Researcher: The target is a ferrous iron transporter FeoA-like domain-containing protein from Eubacteriales: MNLLNGVIGNEYIVLNINVDENIGRRLQALGLTNGTRVKILNNKKSGSIIFKVRGTRLAIGKKIAEGILVSEEE

The starting nanobody, numbered sequentially along its chain: QVQLVESGGSLVQPGGSLRLSCAASGRTSSIAFMGWFRQAPGKEREFVAAIIWSDGSTNYADSAKGRFTLSRDNTKNTVYLQMNSLKPDDTAVYYCAAIIASREIFALEDADYWGQGTQVTVSS

Structure prediction before any mutation:
């Protein structure tokens, strides 16, 4: 279960972030860490995934989203 | 390296419509996002709508959904915000914003370039 498969409007909890070290550091600086709640705002398979974390809207590419493991929240 | 020029702000009655435009010039080939933010008196700047340049996908703030439509002109590096069913709460300076991507990670609220703003006033 990774962020790329997130459903628009649903919220998830970040379990693990398996990406390049520099990318991971950037994500943490923007507030995305293990245990963080995220909400999917837009998800196009051929494009970017937009999600909300701590009041900030992040857009990330498909490869990065595949490296972000999440669990359903409900 | 990128200049953004907004236009279209005006005084309108509640329920009215406006179309804002933002033209980008300069080194526009590196733009990843263009979008709109707004700032009402005494409030922090808030997100309104954005479009991902590479695939045309859009995202709207909850306050804009169903009333505002963001579109782009692929030939002119221009985005448009069609605002319908305007309410007094929509009164604000509307800023065009652009994000330059050197990587695949963007925070929409931390745009690299901003326009000077265009005033929208909704009042009877």
């Amino acid at each position: 279960m990774n962020l790329l498969n997130g459903v628009i409007g649903n919220e998830y909890i970040v379990l693990n972030i398996n990406v390049d070290e520099n990318i991971g550091r950037r994500l943490q600086a923007l507030g995305l860490t293990n245990g963080t709640r995220v909400k999917i705002l837009n998800n196009k398979k051929s494009g970017s995934i937009i999600f909300k974390v701590r009041g900030t809207r992040l857009a990330i590419g498909k490869k990065i989203a595949e490296g972000i493991l999440v669990s359903e929240e409900e | 390296q990128v200049q953004l020029v907004e236009s279209g702000g005006s005084l309108v009655q509640p329920g009215g419509s406006l179309r804002l435009s933002c033209a980008a010039s300069g080194r526009t080939s590196s733009i990843a996002f263009m979008g709109w933010f707004r700032q009402a008196p005494g409030k922090e700047r808030e997100f309104v709508a954005a479009i991902i340049w590479s695939d045309g996908s859009t995202n709207y703030a909850d306050s804009a959904k169903g009333r505002f439509t963001l579109s782009r002109d692929n030939t002119k590096n221009t985005v448009y915000l069609q605002m319908n069913s305007l309410k007094p709460d929509d009164t604000a300076v509307y800023y065009c914003a652009a994000i330059i991507a050197s990587r695949e990670i963007f925070a929409l609220e931390d745009a690299d370039y901003w326009g000077q703003g265009t005033q929208v006033t909704v009042s009877s």

Modeller: All structures and binding effects here are computed, not measured.

Researcher: Does the mutation E104D push affinity up or down?

Modeller: Neither, the prediction suggests. Glu104 in CDR3 makes a backbone hydrogen bond with target Gly61. The shorter Asp104 rests against target Ile64 instead, apparently an even trade. Glu104 stays.

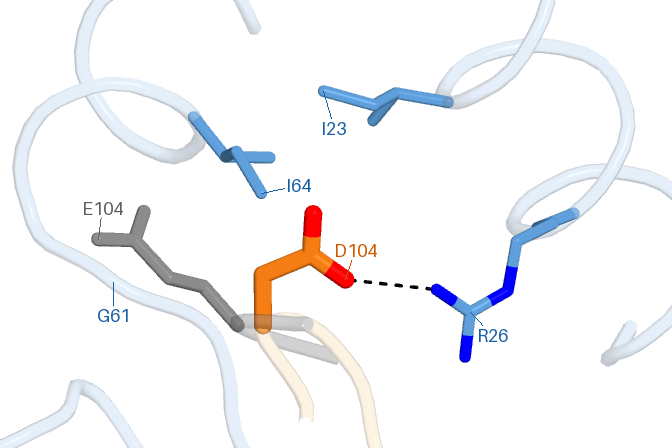
E104D near target Ile23, Arg26, Gly61 and Ile64, with the old side chain gray, the new one orange and target residues blue. Here and below, any dashes link polar atoms that lie close in one sampled model; the description keeps to bonds found in a majority of the models.

Researcher: Would N59V be expected to raise or lower binding?

Modeller: Raise it, most likely. Asn59 in CDR2 touches target Leu41; valine reaches both Leu41 and Asn42, though binder Phe33 loses contact with target Ala59. A nonpolar side chain probably suits the leucine better. This becomes the current lead.

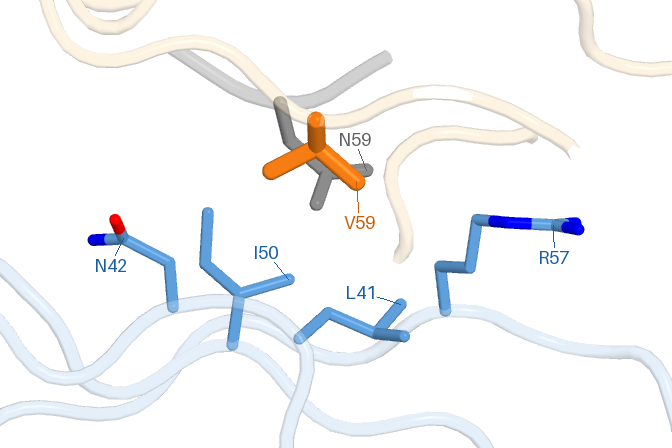
N59V beside target Leu41, Asn42, Ile50 and Arg57.

Researcher: Is V59I/F106E worth pursuing?

Modeller: No, predicted binding is far worse, with no reliable pose. In the current lead, CDR3's Phe106 lies against target Ala59 and pairs with its backbone. Glutamate may bury a charge there, or isoleucine may crowd target Leu41; the effects can't be separated.

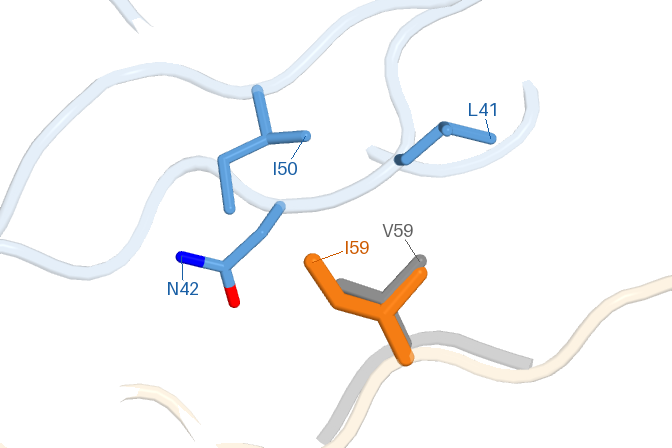
V59I, laid onto the earlier pose, near target Leu41, Asn42 and Ile50.

Researcher: Is complex formation favoured or disfavoured by E109N?

Modeller: Disfavoured, in the model. Glu109 in CDR3 touches target Thr56 and holds target Arg57 through packing, a salt bridge and a hydrogen bond to its backbone. Neutral Asn109 keeps no lasting contact, suggesting that the charge matters.

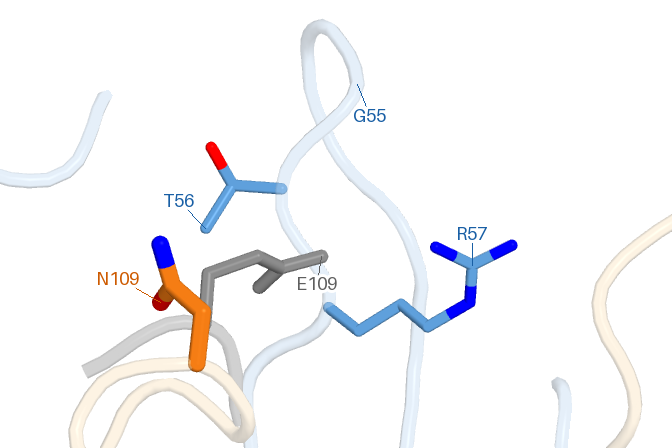
E109N near target Gly55, Thr56 and Arg57.

Researcher: What is your view of L108W: affinity up or down?

Modeller: Sharply down, as predicted. Tryptophan preserves the packing and backbone hydrogen bond that CDR3's Leu108 makes with target Arg57, and adds target Ile50. However, binder Arg103 now approaches the like-charged target Arg26. The bulky ring may strain the loop, though the contacts don't fully explain the drop.

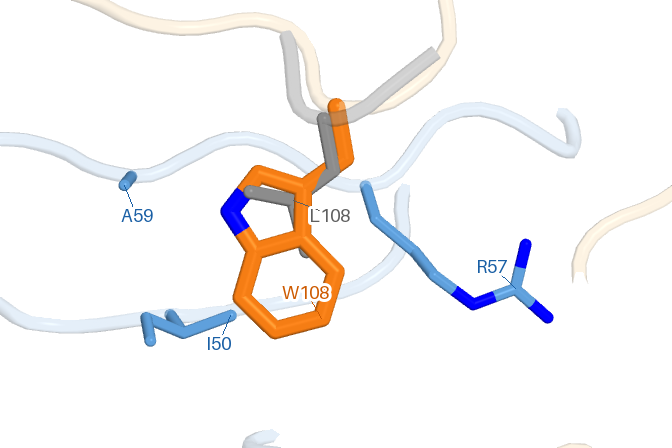
L108W among target Ile50, Arg57 and Ala59.

Researcher: Relative to the current lead, should D55N/E104K raise or lower binding?

Modeller: Lower it greatly, most likely, and no dependable pose emerges. In the current lead, CDR2's Asp55 touches target Ser46, while Glu104 bonds to the backbone of target Gly61. Two negative charges go and a positive one arrives, but neither mutation can be blamed alone.

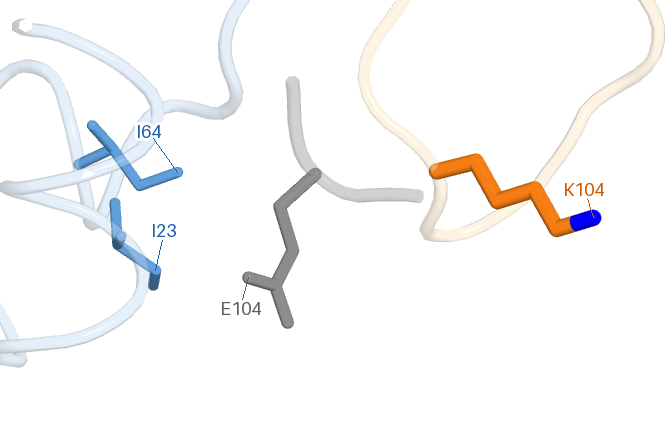
E104K, laid onto the earlier pose, near target Ile23 and Ile64.

Researcher: Is A107G worth taking further?

Modeller: No, it is predicted to bind worse. Ala107 in CDR3 only grazes target Thr56, Arg57 and Leu58, and glycine grazes just the last two. Losing the methyl group may leave a gap or loosen the loop.

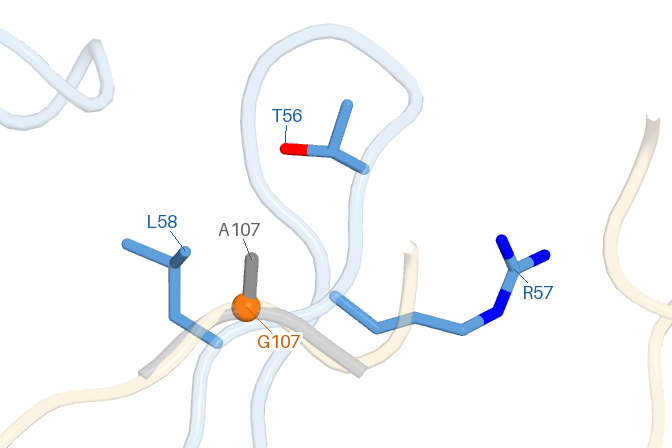
A107G near target Thr56, Arg57 and Leu58.

Researcher: Does F33I favour or disfavour the complex?

Modeller: Neither; predicted formation is about the same. Phe33 in CDR1 rests on target Ile50, which isoleucine hardly reaches, so that contact seems to contribute little. Phe33 stays.

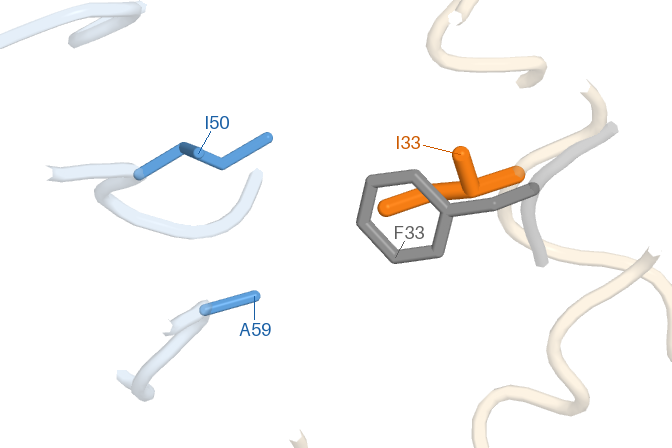
F33I near target Ile50 and Ala59.

Researcher: Which way does F106P/L108N move affinity?

Modeller: Far down in the prediction, with no trustworthy pose. Phe106 and Leu108 pair with the target strand's backbone at Ala59 and Arg57, and pack against those residues. Proline lacks a backbone NH and asparagine gives up a nonpolar surface, so either could disrupt this arrangement.

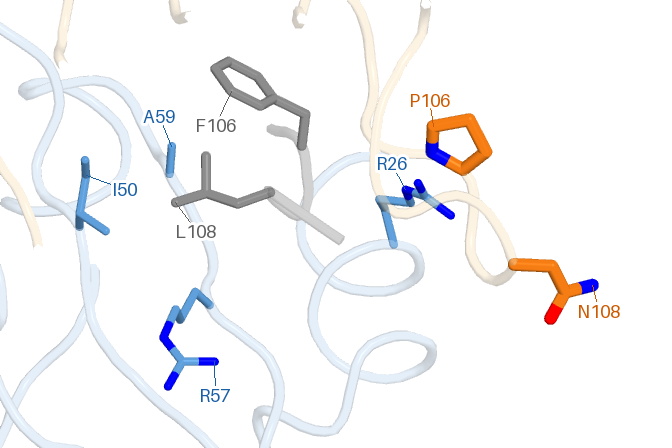
F106P/L108N, laid onto the earlier pose, near target Arg26, Ile50, Arg57 and Ala59.

Researcher: Would you expect A107V to raise or lower binding?

Modeller: Raise it, most likely. Where alanine only skims the surface, valine settles against target Leu30 and Leu58. Binder Phe33 regains target Ala59, while binder Ile105 loses target Ile64. Together with the glycine result, this suggests a hydrophobic hollow that benefits from filling. A107V joins N59V in the current lead.

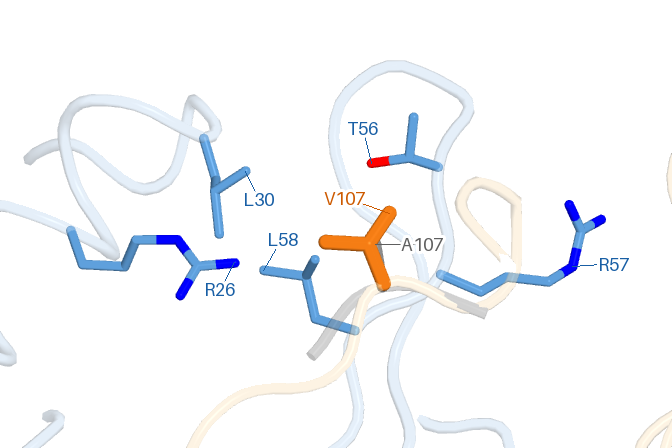
A107V among target Arg26, Leu30, Thr56, Arg57 and Leu58.

Researcher: Is S57Y worth pursuing for binding?

Modeller: No, modelled binding is worse. Ser57 in CDR2 hydrogen-bonds to target Asn42 and touches target Lys44. Tyrosine touches both but loses the bond, and its extra bulk apparently doesn't compensate.

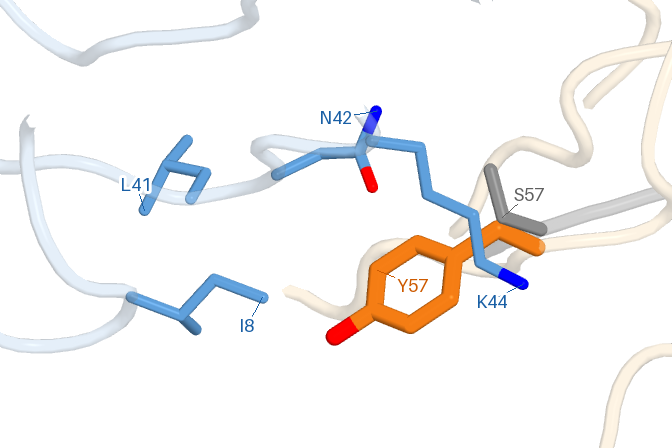
S57Y near target Ile8, Leu41, Asn42 and Lys44.

Researcher: Is complex formation favoured or disfavoured by the reversion V59N?

Modeller: Strongly disfavoured, in the model. Val59 now covers target Leu41, Asn42 and Ile50; asparagine keeps only Leu41, adding a hydrogen bond to its backbone. Among other shifts, binder Thr58 gains a backbone hydrogen bond with target Asn42. These polar gains seem a poor substitute for nonpolar packing, so Val59 stays.

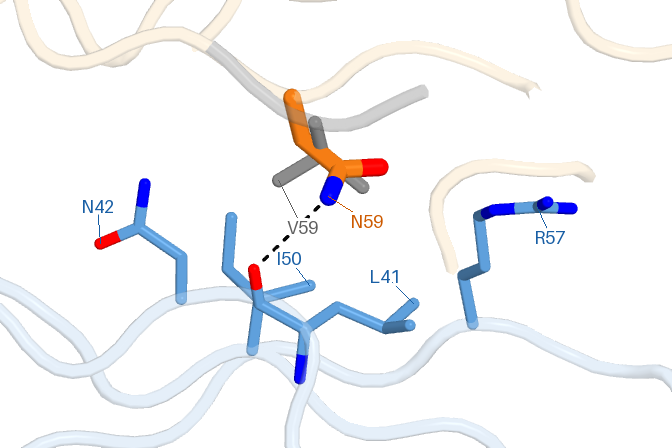
V59N beside target Leu41, Asn42, Ile50 and Arg57.

Researcher: Does I52D/E104R push affinity up or down?

Modeller: Up, by prediction. In CDR2, Ile52 lies against target Asn42 and Ile50, whereas aspartate just brushes target Gly47 and Ser48. Glu104 is by now only loosely engaged, while arginine packs against target Ile23 and Ile64, plausibly through its long aliphatic stem. Neither mutation can take the credit alone, and both enter the current lead.

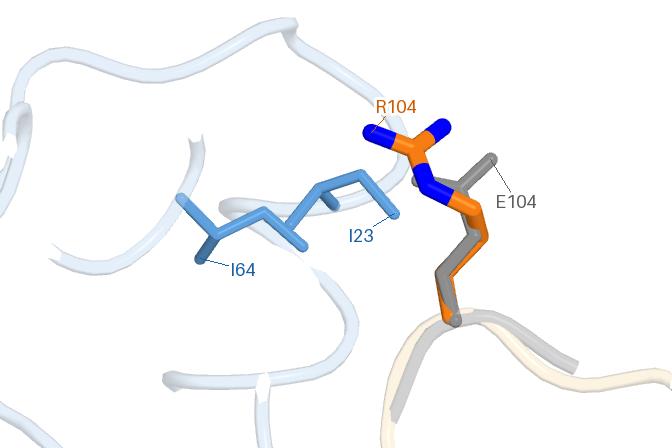
E104R beside target Ile23 and Ile64.

Researcher: Against that lead, would I99F raise or lower binding?

Modeller: Lower it a great deal, most likely. Neither side chain at this CDR3 position keeps a contact with the target. Binder Phe33 and Asp55 gain contacts, but Arg104 loses target Ile64 and Arg103 approaches target Arg26. I infer that the ring disturbs the loop's shape from within.

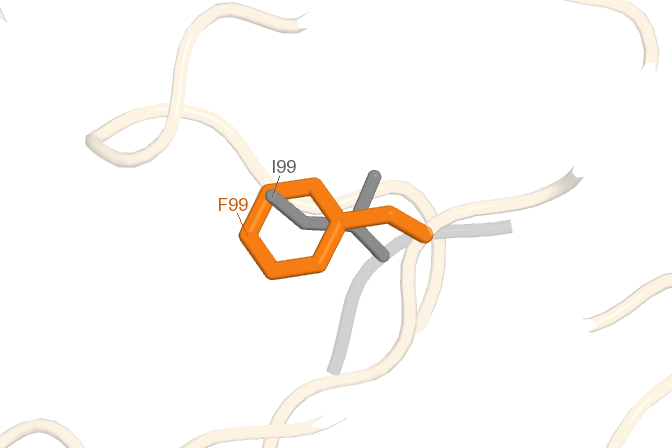
I99F, with no target residue close enough to be drawn.

Researcher: Is the F106Y variant worth pursuing?

Modeller: Not for binding, which is predicted to stay about level. Tyrosine keeps the backbone hydrogen bond with target Ala59 but loses the packing, hinting that the backbone pairing matters more. Phe106 stays.

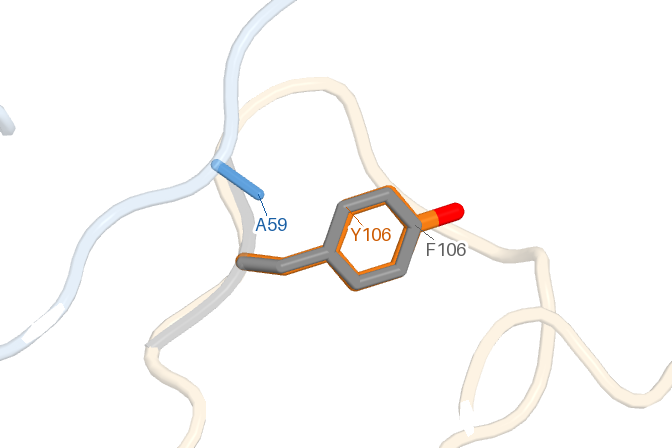
F106Y beside target Ala59.

Researcher: Does F106Y/E109D favour or disfavour the complex?

Modeller: Neither; computed formation hardly changes. Tyr106 behaves as before. Asp109 loses target Thr56 but keeps the salt bridge, hydrogen bond and packing with target Arg57, while CDR1 and CDR2 contacts reshuffle. Unlike asparagine, the shorter acid seems sufficient here. Neither mutation is carried forward.

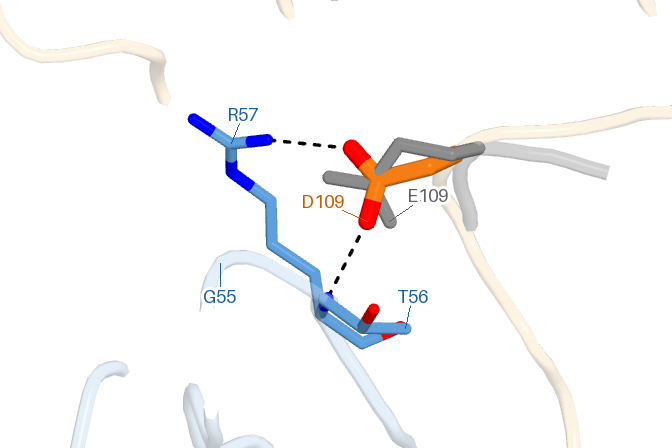
E109D near target Gly55, Thr56 and Arg57.

Researcher: Which design comes out best overall?

Modeller: The one carrying I52D/N59V/E104R/A107V, with a confidently modelled interface and far better predicted binding than the start: QVQLVESGGSLVQPGGSLRLSCAASGRTSSIAFMGWFRQAPGKEREFVAAIDWSDGSTVYADSAKGRFTLSRDNTKNTVYLQMNSLKPDDTAVYYCAAIIASRRIFVLEDADYWGQGTQVTVSS

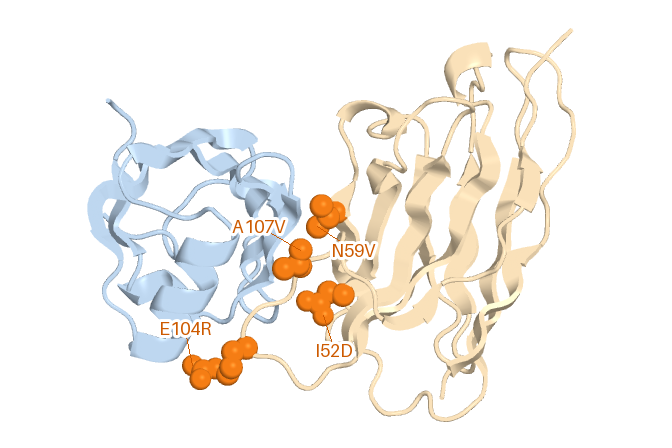
The final complex, with the target pale blue, the binder pale orange and side chains that differ from the start as orange spheres.

Researcher: What does this target want from a binder?

Modeller: The predictions favour a CDR3 that pairs with the target strand, with binder Phe106 bonded to the backbone of Ala59 and Leu108 to that of Arg57. Tyrosine is tolerated at 106, and an acid at 109 holds target Arg57.

Nonpolar packing surrounds that pairing. Binder Val107 meets target Leu30, and binder Ile105 nestles among target Ile23, Arg26, Leu27, Leu58 and Ile60. Binder Arg104 covers target Ile23 and Ile64, though its predicted benefit appears only together with Asp52. In CDR2, the predictions favour valine at 59, against target Leu41 and Ile50, and a small hydrogen-bonding serine at 57, facing target Asn42.

They argue against aromatic bulk at binder positions 57, 99 and 108, glycine at 107, asparagine at 59 and loss of the charge at 109. The combinations V59I/F106E, D55N/E104K and F106P/L108N are also best avoided, since each leaves the model without a reliable pose.